The binder covered a largely helical surface of the target, a PncC-family amidohydrolase, together with a neighbouring strand and the C-terminal tail. This surface mixed acidic and basic side chains with patches of nonpolar ones. Every structure and outcome described here was predicted by computation, and none was measured in an experiment.

Target sequence: MEWLKEISRYLIDRRLKLASAESCTAGLIVSELASIPGSGQALDCGLVVYSPEAKNRYLAVSYETIERYGLTCEATSREMALGALDNNDADVAIANTGIAGPDSHEGIPVGTVCFAWAFRHEGKKYLYSETRRFSGDRNEVRLAAAHHALARLVPLHRGVLEGKAPPL

Starting binder, a nanobody: EVQLVESGGGLVQAGGSLRLSCVASGISSLTDYLAWYRQPPGNERDWVATISGSSTYYADSVKGRFTVSRDNAKNTLYLQMNSLEPEDTATYYCWDYIRQIWGQGTLVTVSS

Here is the predicted structure of the unmutated complex.
């Protein structure tokens, strides 16, 4: 996969370390990037956190955020990404929560995945979040979500370097 | 829904001190990821300070003079501002990174 090689090269060339905080993708973000030889230089860790308790324990996601906004929302994804960035040796963190199917939850359509990307640059933090809906069965949704999370990484990081977003 | 409410602004002479507060409305708690911004008259909002878990970060223009802190028992974010200069005159806003909401602001005026 040529586009994964480009992401791996981008991170290695800039000495950036990636951490992930994954729910429905269940480690696919790190697994897909790790398929590229040498990508281990750019990987810190992948955290797979399903339960609210695991999100709180490992990522400091607050129970109030989950109670007020739910598990599948950008607020929860944002807190997951910031937790992954802060609690690990990482310059880039990718997080997601979502409804891969076959059943919907909380009135949210199947295929809905909330993402967040957190970056550390020159001592400041930058945060993006996004919600997408993917077609297909459970595993097609999970893989598409993992690929989307990775594909957004380089453009968003370039935006940080170009001063297009204030520190968060 | 949740609103952030700043207080503690006012008129102060150069060299003076002021402490700003920010609370969440209702029964909500402040999140662990908060910042202060300021908007000088006729200018854009500028980042001032961030508190992120136990870590704090400051803009160069305020480093050593301003301190961001949080009192968990009172669920309150603070900005202690010392050695104030006329250039610190601005409306000060708190920002919640998780909820992505701004407070309504509190005006600080520093006179010479």
């Amino acid at each position: 996969m040529e586009w994964l090689k480009e992401i791996s090269r981008y991170l290695i060339d800039r000495r950036l370390k990636l951490a992930s905080a994954e729910s429905c993708t269940a480690g696919l973000i790190v697994s897909e990037l790790a398929s590229i030889p040498g990508s281990g230089q750019a990987l810190d860790c992948g955290l797979v956190v399903y339960s609210p308790e695991a999100k709180n324990r490992y990522l400091a996601v607050s129970y109030e955020t989950i109670e007020r906004y739910g598990l599948t929302c950008e607020a929860t994804s944002r807190e997951m990404a910031l937790g992954a960035l802060d609690n690990n040796d990482a310059d880039v963190a990718i997080a997601n929560t979502g409804i891969a199917g076959p059943d919907s939850h909380e009135g949210i359509p199947v295929g809905t995945v909330c993402f967040a990307w957190a970056f550390r640059h020159e001592g400041k933090k930058y945060l993006y979040s996004e919600t997408r809906r993917f077609s297909g069965d459970r595993n097609e949704v999970r893989l598409a979500a993992a690929h989307h999370a990775l594909a957004r990484l380089v453009p968003l990081h370039r935006g940080v370097l170009e001063g297009k977003a204030p520190p968060l | 829904e949740v609103q952030l409410v700043e207080s503690g602004g006012g008129l102060v002479q150069a060299g003076g001190s002021l402490r700003l507060s920010c609370v969440a409305s209702g029964i909500s708690s402040l999140t662990d990821y908060l910042a202060w911004y300021r908007q000088p008259p006729g200018n854009e909002r500028d980042w001032v300070a961030t508190i992120s878990g136990s870590s704090t970060y400051y803009a160069d223009s305020v480093k050593g003079r301003f301190t961001v802190s949080r009192d968990n028992a009172k669920n309150t974010l603070y900005l202690q501002m010392n050695s104030l200069e006329p250039e610190d005159t601005a409306t000060y806003y708190c920002w919640d990174y998780i909820r992505q909401i701004w407070g309504q602001g509190t005006l600080v005026t520093v006179s010479s």

Residues were numbered sequentially along each chain, not by an antibody scheme. Initially, the binder's CDR1 loop met target Glu64, Arg68, Leu82 and Asp86, CDR2 reached target Lys125, and CDR3 lay between the helices and target Leu168. A script chose the mutations, and each candidate was made from and compared with the incumbent, the best design up to that point.

The first candidate changed glutamine 100 to alanine in CDR3, where the glutamine had rested against target Arg78. Predicted binding was weaker, and the starting design was kept. No reliable pose emerged, but alanine was plausibly too short to preserve that contact.

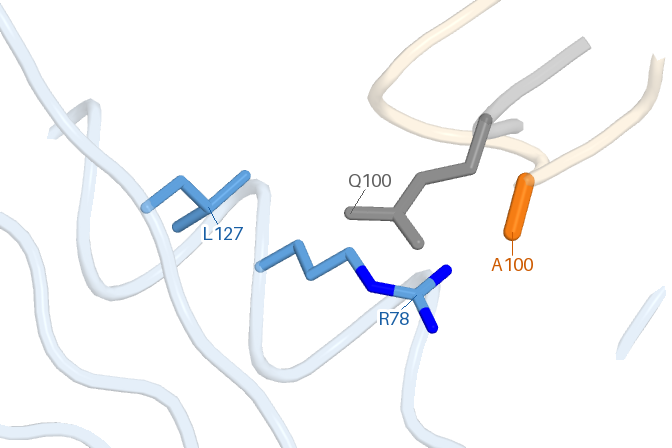
Glutamine 100 to alanine, with the old side chain in gray, the new one in orange, and target Arg78 and Leu127 in blue. Here and below, any dashes link polar atoms that lie close in one sampled model; the text goes by what most predictions agree on, which may be fewer bonds.

Tyrosine 97 to tryptophan altered a CDR3 residue that lay against target Leu168. This candidate scored above the starting design and became the incumbent. Trp97 touched both Pro166 and Leu168 of the target, suggesting that the larger ring covered more of the nonpolar tail. Binder Tyr57 also reached target Pro167, and binder Ser52 moved its hydrogen bond from target Lys125 to the Leu168 backbone.

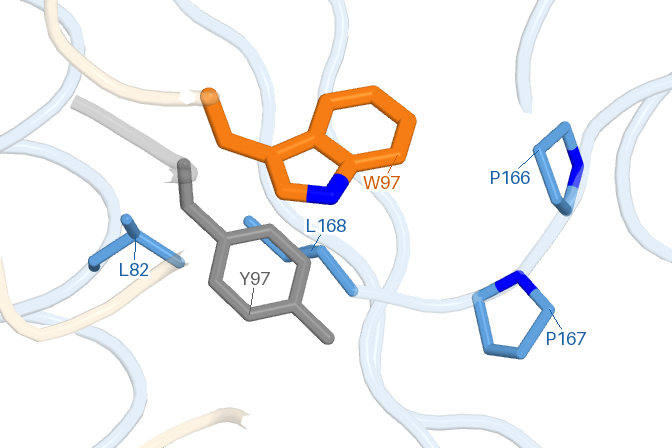
Tyrosine 97 to tryptophan, with target Leu82, Pro166, Pro167 and Leu168.

Arginine 99 to tyrosine replaced a CDR3 residue that formed a salt bridge with target Glu64 and touched target Tyr69, while sitting near the like charge of target Arg68. Predicted binding was stronger, and the mutation was carried forward. Tyr99 hydrogen-bonded to target Thr65 and nestled against Thr65, Tyr69 and Ala75, while nearby CDR1 contacts rearranged. A bulky, uncharged side chain probably suited this partly nonpolar patch well enough to outweigh the lost salt bridge.

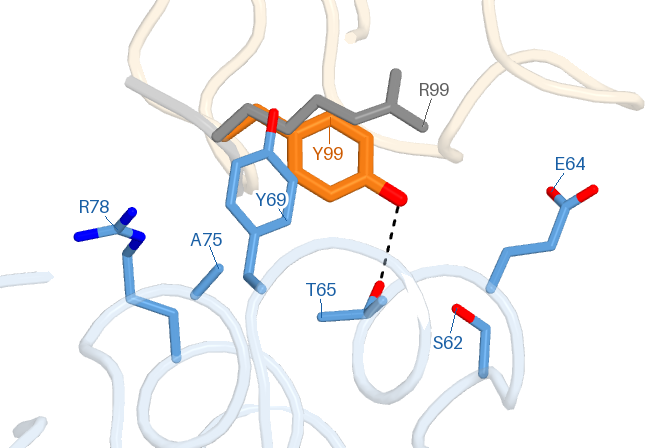
Arginine 99 to tyrosine, with target Glu64, Thr65, Tyr69 and Ala75.

The next candidate combined leucine 30 to methionine in CDR1 with serine 55 to asparagine in CDR2. Neither original residue had a persistent contact with the target. The pair was expected to enhance affinity, and both entered the incumbent. The new residues made no lasting contact either, so the interface did not explain the gain, and neither mutation could be credited alone.

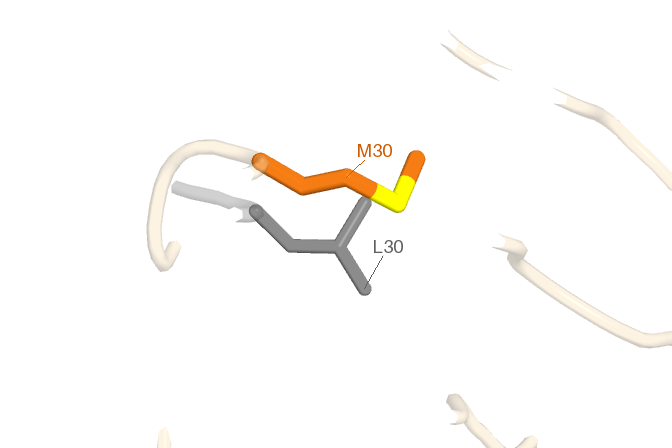
Leucine 30 to methionine, with no target residue near enough to be drawn.

Serine 29 to lysine, isoleucine 98 to phenylalanine and tyrosine 99 to glutamate were introduced together. Ser29 in CDR1 had grazed target Glu64, Ile98 in CDR3 had touched target Glu79 and made a backbone hydrogen bond to target Arg78, and Tyr99 had occupied the patch around target Thr65. The candidate scored far below the incumbent and was discarded. It could not be placed reliably on the target. A negative charge near target Glu64 and Glu79, or crowding by the phenylalanine, may have contributed, but the effects were not separable.

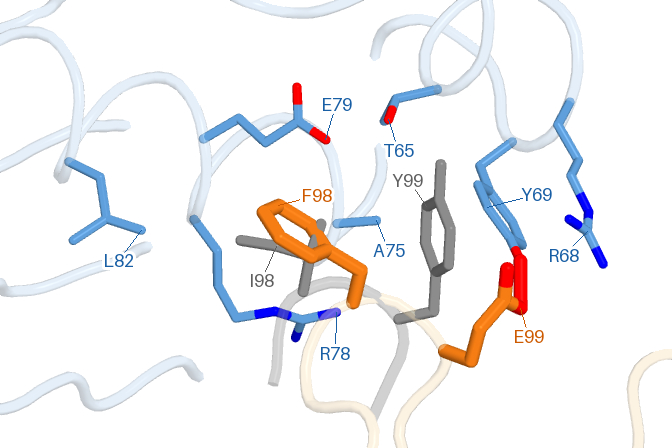
Tyrosine 99 to glutamate and isoleucine 98 to phenylalanine, with target Thr65, Tyr69, Ala75, Arg78 and Glu79.

Tryptophan 97 to tyrosine restored the starting residue where the tryptophan had covered target Pro166 and Leu168. The reversal was expected to reduce affinity, so Trp97 stayed. Tyr97 kept the Leu168 contact and hydrogen-bonded to the backbone of target Pro167, as binder Tyr57 did to that of target Gly123. These bonds apparently did not make up for the smaller ring and the lost Pro166 contact.

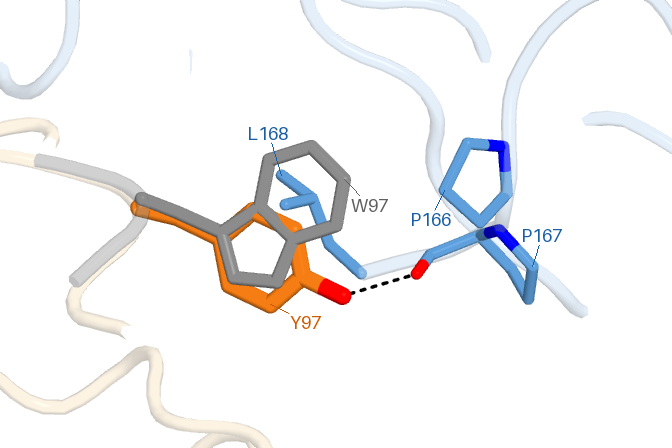
Tryptophan 97 to tyrosine, with target Pro166, Pro167 and Leu168.

Another candidate carried serine 29 to lysine, tyrosine 57 to arginine and tryptophan 97 to tyrosine. Ser29 had only brushed target Glu64, Tyr57 in CDR2 had leaned on target Lys124 and Pro167, and Trp97 had covered target Pro166 and Leu168. Predicted binding was stronger, and all three were adopted. Lys29 lay against the acidic Glu64, and Tyr97 against Leu168. Arg57 kept the tyrosine's contacts and added a hydrogen bond to the Leu168 backbone, despite the like charge of Lys124.

Elsewhere, binder Ser52 regained its bond to target Lys125 and binder Ile98 settled against target Arg78, while binder Ser28 and Tyr33 lost some contacts. Since the change at position 97 had scored lower alone, the gain probably came from Lys29, Arg57 or their combination with it.

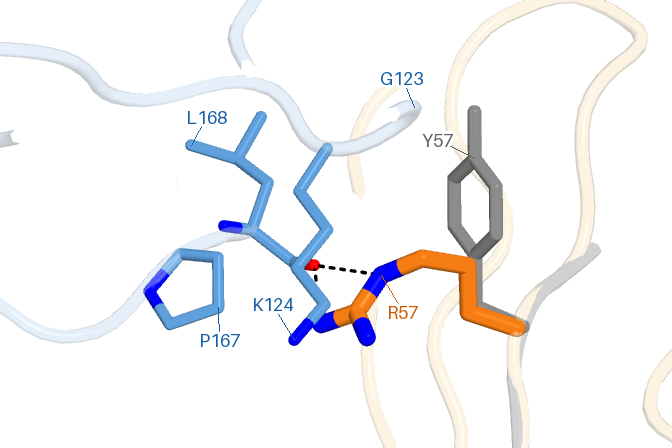
Tyrosine 57 to arginine, with the old binder laid onto the new pose beside target Gly123, Lys124, Pro167 and Leu168.

Tyrosine 97 to glutamine exchanged the ring that rested on target Leu168 for an amide. Predicted binding was far weaker, and the tyrosine was retained. The complex had no well-defined pose, consistent with a flexible polar group being a poor partner for the target's leucine.

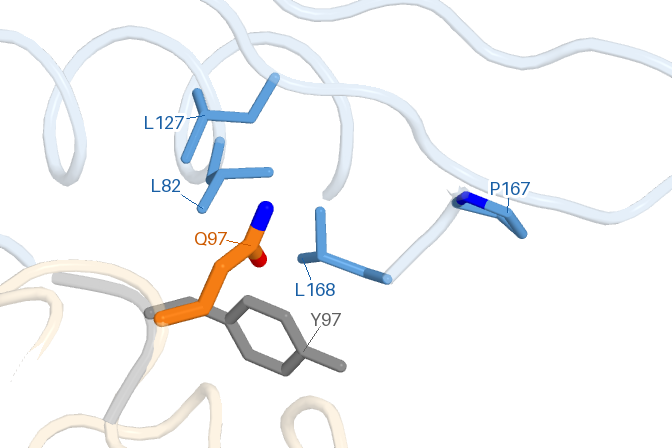
Tyrosine 97 to glutamine, laid onto the earlier design's pose, with target Leu82, Leu127, Pro167 and Leu168.

Serine 28 to aspartate in CDR1 was joined by threonine 50 to serine and serine 52 to aspartate in CDR2. Ser28 had hydrogen-bonded to target Glu64, Thr50 had touched target Leu168, and Ser52 had bonded to target Lys125 through both backbone and side chain. This candidate scored below the incumbent and was dropped. Asp28 and Ser50 kept only marginal contact with their partners, and binder Arg57 no longer rested on target Lys124. Asp52 formed a salt bridge with Lys125 but sat near target Asp86. Repulsion between acidic groups and looser packing may together have outweighed the bridge.

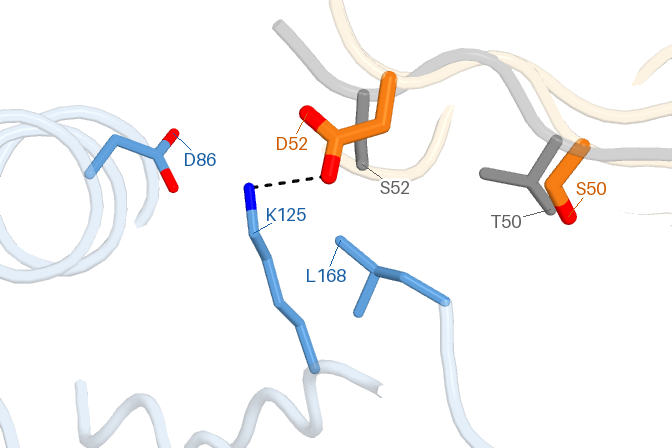
Serine 52 to aspartate and threonine 50 to serine, with target Asp86, Lys125 and Leu168.

Tyrosine 33 to arginine, arginine 57 to asparagine and isoleucine 98 to phenylalanine changed one residue in each CDR. Tyr33 had touched target Leu82 and hydrogen-bonded to target Asp86, Arg57 had engaged the target's Lys124 and tail, and Ile98 had fitted against target Ala75, Arg78 and Glu79. The combination was expected to reduce affinity greatly and was not kept. Without a dependable pose, the cause remained uncertain. Phenylalanine 98 had now appeared in two large losses, though never alone.

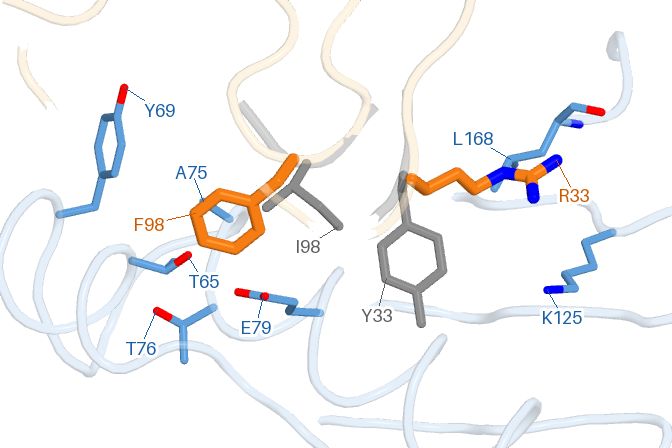
Isoleucine 98 to phenylalanine and tyrosine 33 to arginine, laid onto the earlier design's pose, with target Tyr69, Ala75, Glu79, Lys125 and Leu168.

Glycine 26 to glutamine added a side chain where CDR1 skimmed target Arg68. Predicted binding was essentially unchanged, and the incumbent stood. Gln26 made a backbone hydrogen bond to Arg68, which binder Ile27 now also touched. Such contacts with a flexible residue at the rim seemed to add little.

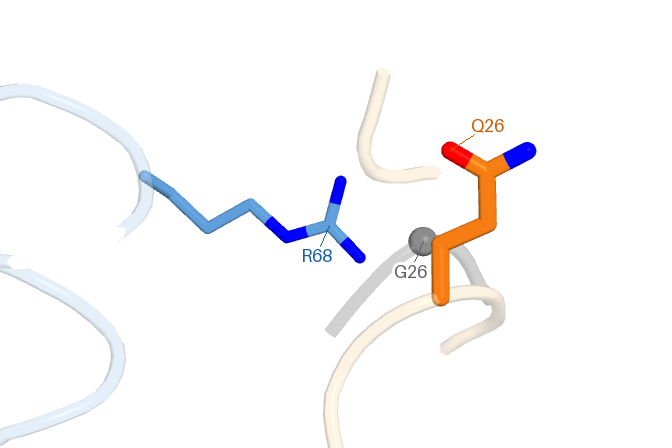
Glycine 26 to glutamine, with target Arg68.

Glutamine 100 to isoleucine returned to the binder residue lying along target Arg78. It scored below the incumbent, which kept its glutamine. Ile100 still touched Arg78, so the contacts did not explain the loss. An unbranched, polar side chain may have been a better neighbour for the arginine.

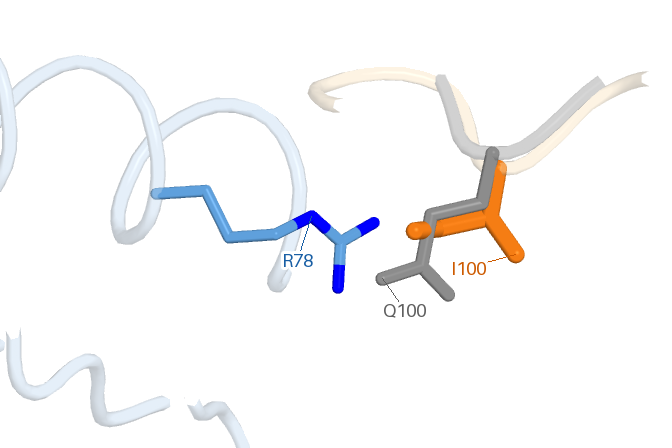
Glutamine 100 to isoleucine, with target Arg78.

Tyrosine 99 to leucine replaced the residue that hydrogen-bonded to target Thr65 and lay against Thr65, Tyr69 and Ala75. The candidate scored about level with the incumbent and was not adopted. Leu99 retained only the Tyr69 contact, suggesting that uncharged bulk there mattered more than the ring or its hydrogen bond.

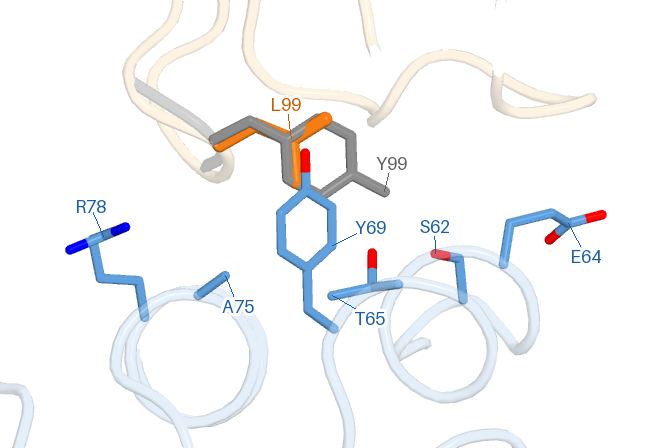
Tyrosine 99 to leucine, with target Glu64, Thr65, Tyr69 and Ala75.

Glycine 26 to asparagine again altered the site of glancing contact with target Arg68. No appreciable change in affinity was expected, and the glycine remained. Asn26 touched Arg68 just as lightly, as might be expected of a peripheral position.

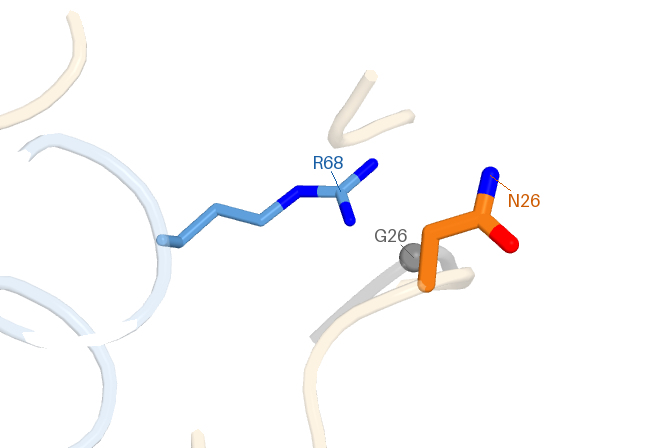
Glycine 26 to asparagine, with target Arg68.

Glutamine 100 to aspartate put an acidic group where the glutamine had met target Arg78. Predicted binding was much weaker, and the mutation was rejected. No trustworthy pose was found, despite the opposite charges. Aspartate may have been too short to reproduce the packing, or been repelled by target Glu79.

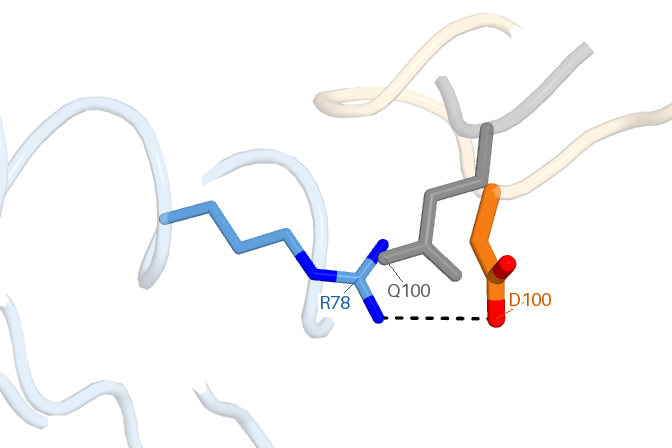
Glutamine 100 to aspartate, with target Arg78.

Tyrosine 97 to arginine substituted a long, basic side chain for the ring contacting target Leu168. The candidate scored far below the incumbent and was set aside. Its placement was uncertain, but, as with glutamine, the result suggested that the target's tail favored an aromatic partner here.

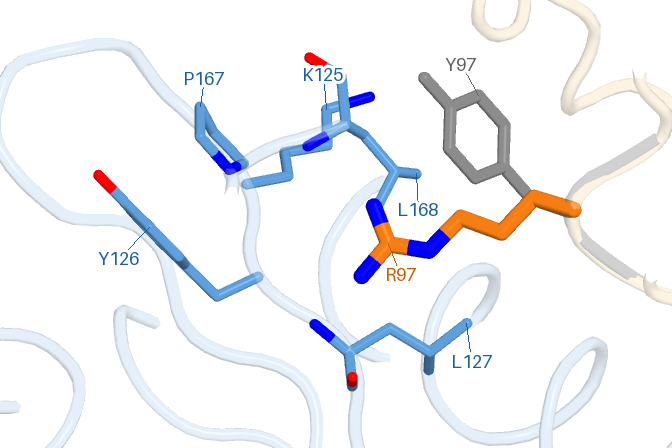
Tyrosine 97 to arginine, laid onto the earlier design's pose, with target Lys125, Leu127, Pro167 and Leu168.

Isoleucine 27 to valine shortened a CDR1 residue that touched target Glu64. Predicted binding stayed about the same, leaving Ile27 in place. Val27 contacted target Glu64 and Arg68, while binder Tyr99 lost its contact with target Ala75. Either branched side chain appeared adequate.

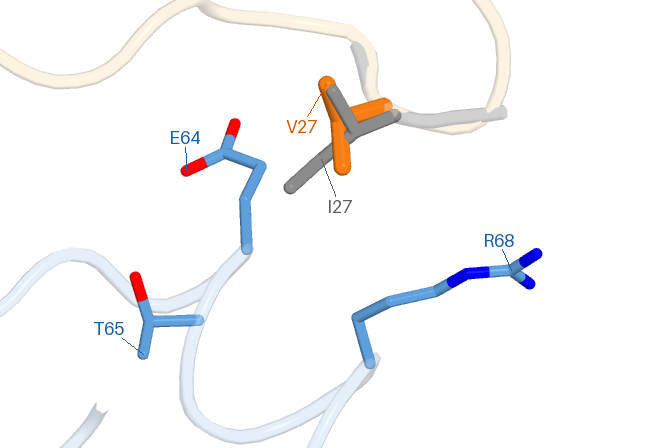
Isoleucine 27 to valine, with target Glu64, Thr65 and Arg68.

Tyrosine 99 to aspartate changed the residue seated among target Thr65, Tyr69 and Ala75. The mutation was expected to reduce affinity sharply, and the incumbent was retained. No reliable pose resulted. A short, charged side chain probably could not supply the packing that tyrosine and leucine shared, and it would have lain near target Glu64.

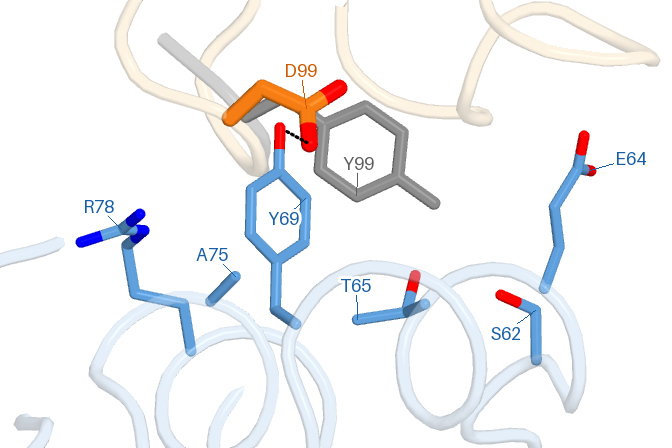
Tyrosine 99 to aspartate, with target Glu64, Thr65, Tyr69 and Ala75.

The best design overall scored far above the starting nanobody and had a confidently predicted interface. It carried serine 29 to lysine, leucine 30 to methionine, serine 55 to asparagine, tyrosine 57 to arginine and arginine 99 to tyrosine. Position 97 had returned to its original tyrosine.

Final sequence: EVQLVESGGGLVQAGGSLRLSCVASGISKMTDYLAWYRQPPGNERDWVATISGSNTRYADSVKGRFTVSRDNAKNTLYLQMNSLEPEDTATYYCWDYIYQIWGQGTLVTVSS

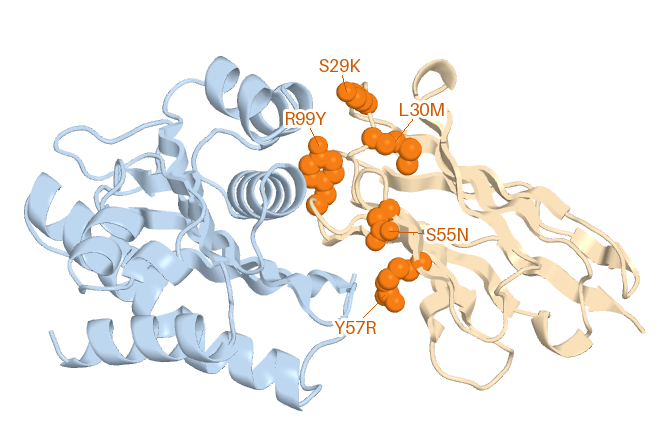
The whole final complex, with the target in pale blue, the binder in pale orange and the side chains that differ from the start as orange spheres.

The predictions favored an interface centred on binder positions 97 to 100. Position 97 did best with an aromatic ring against target Leu168, and tryptophan scored above tyrosine when that was the only difference. Ile98 fitted against the helix bearing target Ala75, Arg78 and Glu79. Position 99 favored a bulky, uncharged residue, tyrosine or leucine, against target Tyr69, and position 100 favored glutamine beside target Arg78. Around this core, binder Tyr33 met target Leu82 and Asp86, and binder Ser28 and Ser52 offered neutral hydrogen-bonding groups to target Glu64 and Lys125. Basic residues at binder positions 29 and 57 were favored only as part of a combination, as were Met30 and Asn55, while positions 26 and 27 tolerated the changes tried.

The predictions disfavored glutamine or arginine at binder position 97, charged residues at 99, and alanine, isoleucine or especially aspartate at 100. Phenylalanine at 98, arginine at 33 and aspartates at 28 and 52 also warranted caution, although each was seen only alongside other mutations.